Minibinder design against a DUF2383 domain-containing protein

The target is a DUF2383 domain-containing protein from an unclassified Jannaschia.

Target sequence: MATPAVSALHSVNSAINDVLSGYETLKDRAQSEILGIARDLDALHRQHAAAIQARLAAHGEATDDGSVRGTVNKAATTLRDWVGSLDADALSFVRMGEEMLLGVYDSALKNWDAADGPEDRALVAEQHAELDARVKALPKS

Starting binder sequence: DSFSERYAKNLVKFLIKEIKKRYKRAKAAGDKKGMRKARKDFRKLYEDFKGAFDEEFEEYLEREYEEFKEETYND

Backbone model:
């Protein structure tokens, strides 16, 4: 049975990777302002995922992209095939995905005893605070 | 549902919303090629994702597709 720390790290890692699948399309098609936002969030997510994966590796854990992520990738690929389909709604798409990801961080931290893996919990809490600040700074729709 | 499934469902819902907007813009502009393309894209979306999720989402997807076909049939 996975410890709370390992379970939380896996949950956050999986969610980040799913959100990153959605960003591949935005990086190619967004208007210049939204493109900058998408690039910045994509970079933040990659930085966050790398740190979590390093902690998972320290626990002897492998990361798995499983069959469930295939459905996300299929949906993201479909979005990419529709050239010129993104417009003023790109921001609402970004906000939707980021708020779902914040929810994963919240749930992980709420269920996480501070005595269990305090270094891992601090990392996840720091990432949560950084993401929350970025989402709150997003332009109004 | 797992996070991945919920996120994928929301992606599909977003795609449906975008197709509907594309169709409306094409119709307002008299762009019949754009209208036909939007109908084709919705059909492809339906074919690509039918059976991919739970029964509740399948009913939602089928309802959205049938409604879109009916609303756009004679345009």
């Amino acid at each position: 049975m996975a410890t709370p720390a390992v379970s939380a790290l896996h949950s956050v890692n999986s969610a980040i990777n799913d959100v990153l699948s959605g960003y591949e399309t935005l990086k190619d098609r967004a208007q210049s302002e939204i493109l900058g936002i998408a690039r910045d969030l994509d970079a933040l997510h990659r930085q966050h995922a790398a740190a979590i994966q390093a902690r998972l590796a320290a626990h002897g854990e492998a990361t798995d992209d499983g069959s469930v992520r295939g459905t996300v990738n299929k949906a993201a690929t479909t979005l990419r095939d529709w050239v010129g389909s993104l417009d003023a709604d790109a921001l609402s798409f970004v906000r939707m995905g980021e708020e779902m990801l914040l929810g994963v961080y919240d749930s992980a931290l709420k269920n996480w005893d501070a005595a269990d893996g305090p270094e891992d919990r601090a990392l996840v809490a720091e990432q949560h605070a950084e993401l929350d600040a970025r989402v709150k700074a997003l332009p109004k729709s | 549902d797992s996070f991945s499934e919920r996120y994928a469902k929301n992606l599909v819902k977003f795609l449906i919303k975008e197709i509907k907007k594309r169709y409306k813009r094409a119709k307002a502009a008299g762009d019949k090629k754009g209208m036909r393309k939007a109908r084709k894209d919705f059909r492809k979306l339906y074919e690509d994702f039918k059976g991919a999720f739970d029964e509740e989402f399948e009913e939602y997807l089928e309802r959205e597709y049938e409604e879109f076909k009916e609303e756009t049939y004679n345009d």

All structures and binding outcomes here come from computer prediction, not from measurement.

Problem: L15, in the binder's first helix, rests against target T78, L79 and W82. What does L15F do?

Solution: The variant is predicted to bind worse, so the starting design remains the current lead. The ring touches target L79, W82 and L86, while binder F3, Y7 and A8 each lose packing. The added bulk may shift the helix.

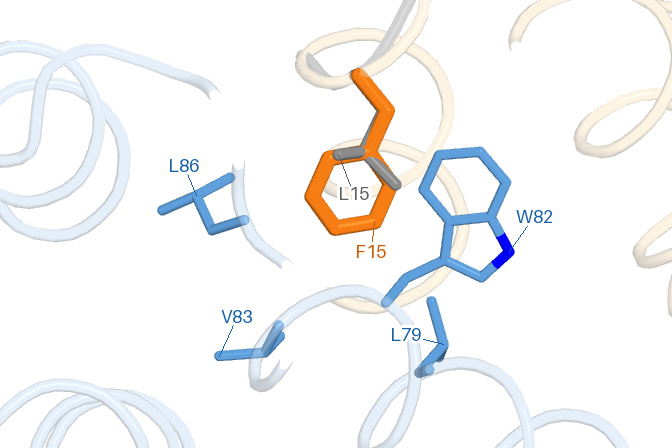
L15F near target L79, W82, V83 and L86, with the old side chain gray, the new one orange and target residues blue. In every panel, a dashed line is a polar contact in that particular model; the text counts only contacts that most of the models share.

Problem: Binder K17 grazes target D89, and K44, in the second helix, has no steady partner. How do K17F and K44R fare together?

Solution: They outperform in silico, and the variant becomes the current lead. F17 lies against target D89 and R44 against W82. Either added contact could explain the gain.

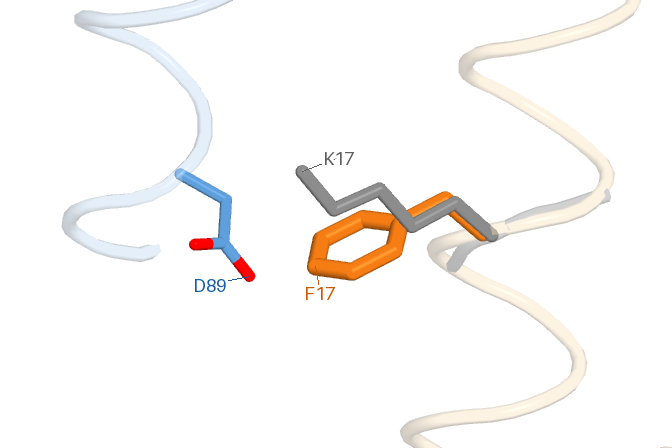
K17F beside target D89.

Problem: Binder E18 sits near the target's acidic D87 and D89, while K37 makes no lasting contact. What follows from E18Q with K37R?

Solution: The pair is predicted to boost binding and is kept. Q18 packs against target V83 and L86, and R37 stays free. Relief of charge repulsion is a plausible cause, though neither mutation is tested alone.

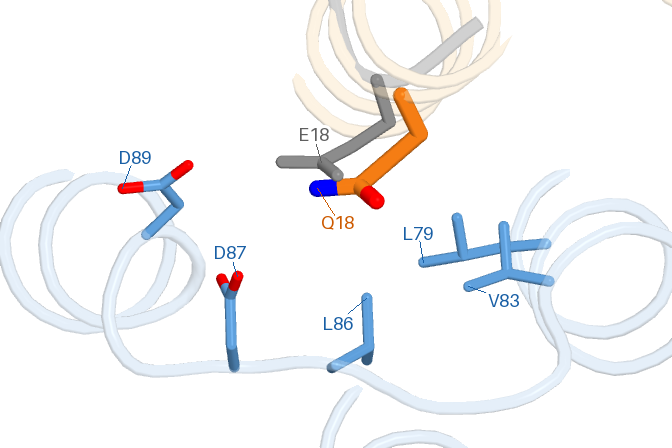
E18Q among target V83, L86, D87 and D89.

Problem: Binder N10 touches target M96, and D48 has a backbone hydrogen bond with target K74. What about N10D plus D48E?

Solution: By the model, this variant is less likely to bind, and it is dropped. D10 still touches M96, while E48 trades the hydrogen bond for a salt bridge to K74. That trade, or a charge beside nonpolar methionine, may be the cost.

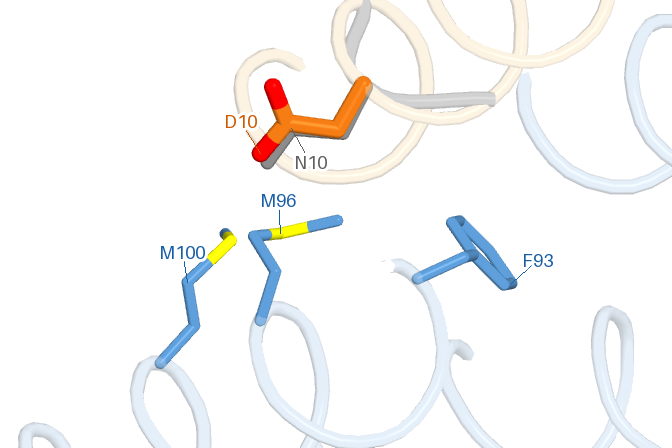
N10D near target F93, M96 and M100.

Problem: Binder F3 nestles among target A15, D18, V19, M100, L101 and V104. What happens with F3A?

Solution: The variant is predicted to bind far worse and is discarded. The model cannot place the binder with confidence, suggesting that the ring anchors it in this largely hydrophobic patch.

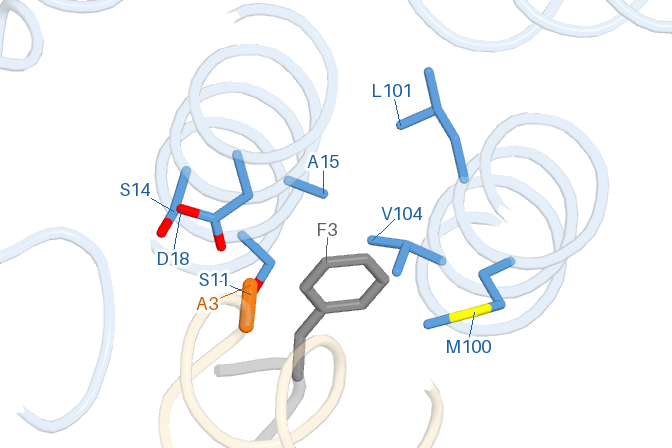
F3A with target A15, D18, M100, L101 and V104.

Problem: Binder F14 contacts target L79, L86, A90 and F93, and K21 forms salt bridges with target D87 and D89. How does F14A with K21P compare?

Solution: It underperforms badly in silico, so the current lead stands. A14 reaches only F93, and P21 loses the salt bridges. Proline may also distort the helix, but these effects cannot be separated.

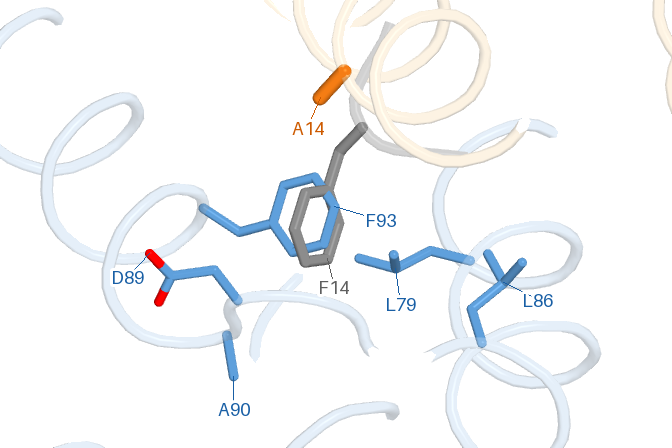
F14A with target L79, L86, A90 and F93.

Problem: Binder A8 faces target T71 and V72. What is the effect of A8V?

Solution: It is predicted to diminish binding sharply and is rejected. V8 keeps the same partners, but binder Y7, L11 and F14 lose contacts. The branched side chain probably crowds a tight spot.

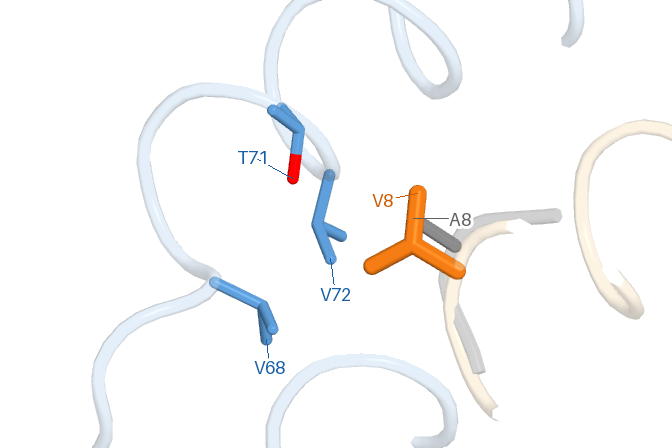
A8V opposite target V68, T71 and V72.

Problem: Binder L15 still packs against target T78, L79 and W82. How does L15T fare?

Solution: This variant is predicted to bind better and becomes the current lead. T15 touches target L79, W82 and V83, and binder R22 gains a hydrogen bond to the W82 backbone. Some contacts elsewhere are lost, but a smaller residue may let this end of the helix settle closer.

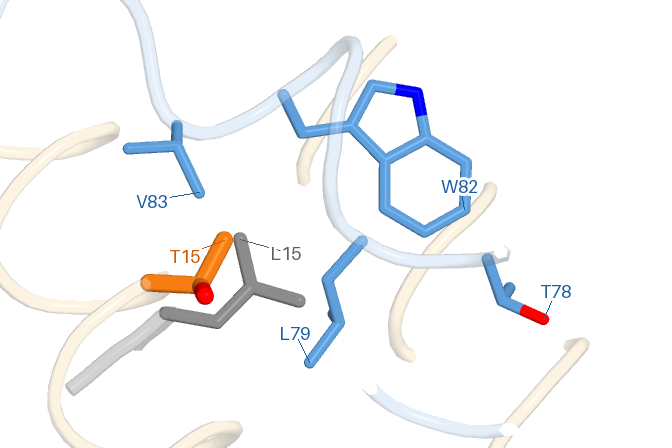
L15T among target T78, L79, W82 and V83.

Problem: Binder S4 hydrogen-bonds to target D18. What does S4D bring?

Solution: The model finds binding much less likely, and serine stays. D4 only skims target D18, T71 and V72. The hydrogen bond is gone, and the two aspartates probably repel.

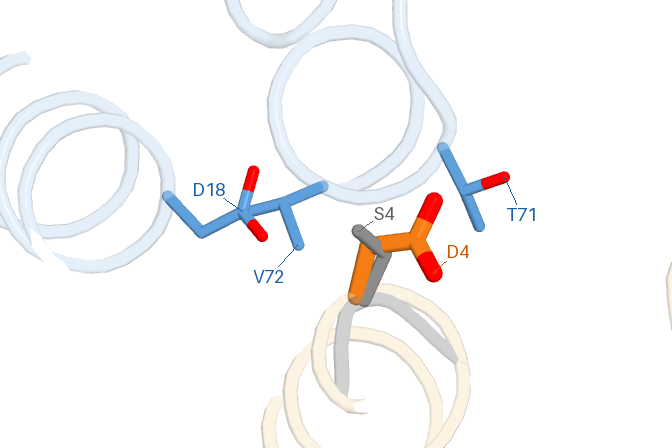
S4D near target D18, T71 and V72.

Problem: In the binder's second helix, D41 leans on target W82. What comes of D41N?

Solution: Predicted binding is about the same, and the mutation is not kept. N41 adds a hydrogen bond to the W82 backbone, but binder T15 and I19 lose touch with W82. Gains and losses may cancel.

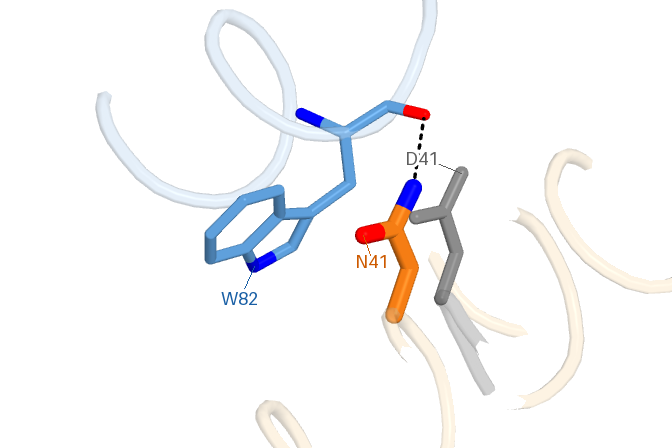
D41N beside target W82.

Problem: F53, in a binder loop, touches target T71. How does F53N compare?

Solution: It underperforms in silico and is set aside. N53 has no steady target contact, and binder L45 and F49 lose target L79. The ring may support the packing of the second helix.

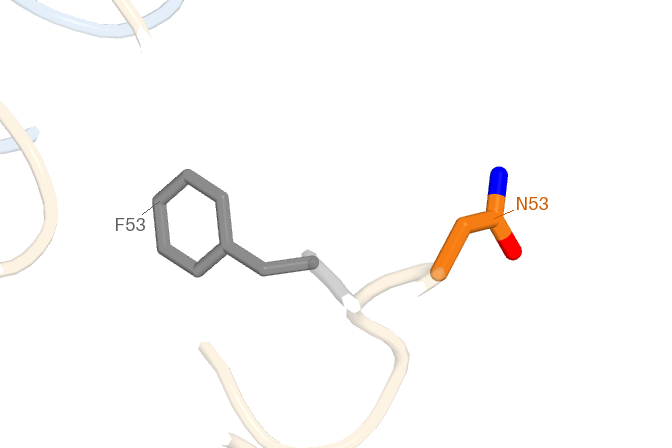
F53N, with no target residue near enough to show.

Problem: Binder K21 pairs with target D87 and D89, and R22 hydrogen-bonds to the backbone of target W82. What follows from K21A and R22V?

Solution: Together they are predicted to diminish binding greatly, leaving the current lead in place. A21 scarcely reaches D87, and V22 has no regular partner. Losing the salt bridges, the hydrogen bond or both is the likely cause.

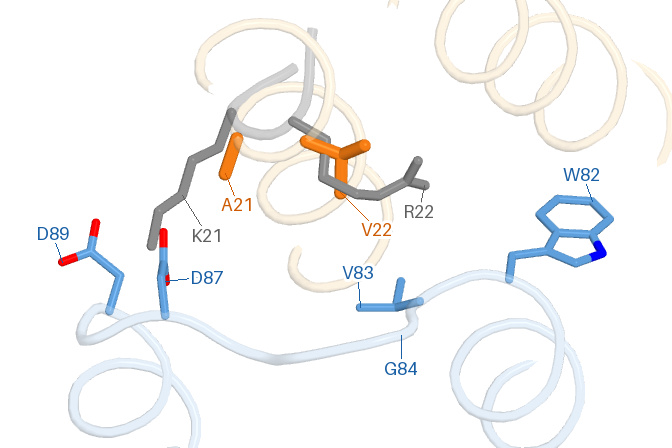
K21A and R22V near target W82, D87 and D89.

Problem: Binder Y7 lies among target V19, V72, F93, G97 and M100. What does Y7E do?

Solution: The variant is far less likely to bind, by the model, and is dropped. No reliable arrangement of the complex emerges. Glutamate presumably cannot fill the ring's space, and its charge is ill suited to nonpolar surroundings.

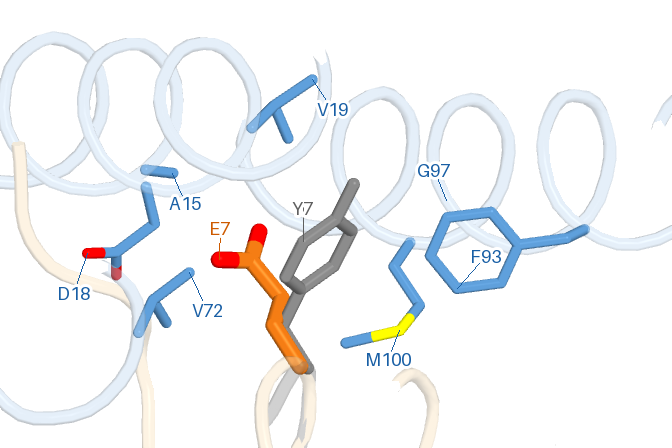
The Y7E variant laid onto the earlier pose, with target V19, V72, F93, G97 and M100.

Problem: Binder F14 now touches target L86, A90 and F93. What happens with F14N?

Solution: Binding is predicted to be much worse, so the mutation is rejected. N14 hydrogen-bonds to target S92 and keeps F93, but gives up L86 and A90. The polar bond apparently cannot repay the lost hydrophobic packing.

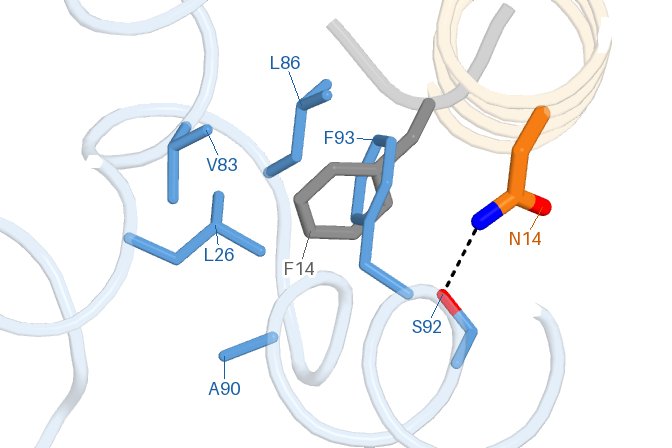
F14N among target L86, A90, S92 and F93.

Problem: Binder K21 retains its salt bridges to target D87 and D89, and R22 its bond to target W82. What about K21L with R22Y?

Solution: The pair underperforms in silico and is not adopted. L21 just brushes target A88, while Y22 packs against W82 and G84. The new packing seems not to make up for the lost polar interactions.

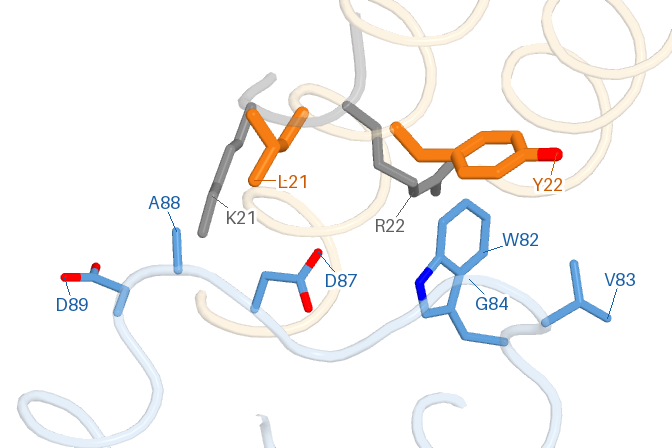
K21L and R22Y near target W82, G84, D87, A88 and D89.

Problem: Binder L11 contacts target A76, L79 and F93, while V12 lightly touches L79. How do L11I and V12I fare?

Solution: The variant is predicted to bind worse, and the current lead stays. I11 keeps its partners, and both isoleucines reach target A75. Packing shifts elsewhere, but the contacts do not clearly explain the decline.

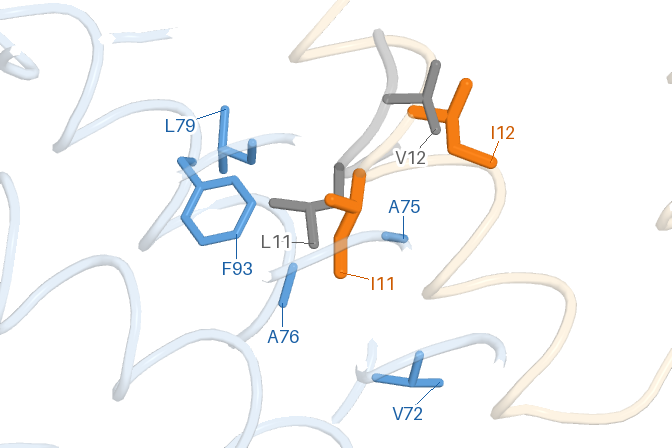
L11I and V12I with target A75, A76, L79 and F93.

Problem: Binder F14 sits against target L86, A90 and F93. What is the effect of F14L?

Solution: It is predicted to boost binding and is kept. L14 retains those partners and adds target L79, while binder N10 gains a hydrogen bond to the F93 backbone. Although Y7 and L11 lose some packing, leucine may fit this hydrophobic site better than a rigid ring.

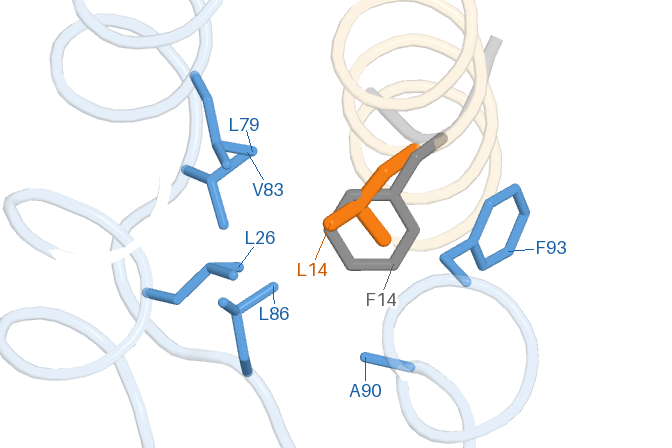
F14L among target L79, L86, A90 and F93.

This variant is the best overall. It carries F14L, L15T, K17F, E18Q, K37R and K44R, has a confidently modelled interface, and is predicted to bind far better than the starting design.

Final binder sequence: DSFSERYAKNLVKLTIFQIKKRYKRAKAAGDKKGMRRARKDFRRLYEDFKGAFDEEFEEYLEREYEEFKEETYND

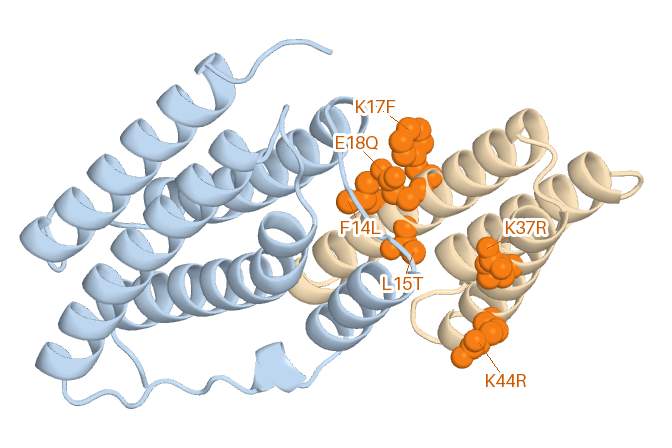
The final complex, with the target pale blue, the binder pale orange and the mutated side chains as orange spheres.

The predictions favor a binder whose first helix carries most of the interface. Aromatic F3 and Y7 fill the hydrophobic surface around target V19, and leucine at binder position 14 packs among target L79, L86, A90 and F93. Small side chains suit the positions between: serine at 4 to bond with target D18, alanine at 8 and threonine at 15. Near target D87 and D89, the favored binder has neutral Q18 and positive K21, with R22 bonding to the target's W82 backbone, although these were only changed in pairs. Binder F53 adds support at target T71.

The predictions argue against extra bulk at binder positions 8 and 15, shrinking F3, polar or charged replacements such as Y7E, F14N and F53N, acids facing the target's aspartates, and giving up K21 and R22 together.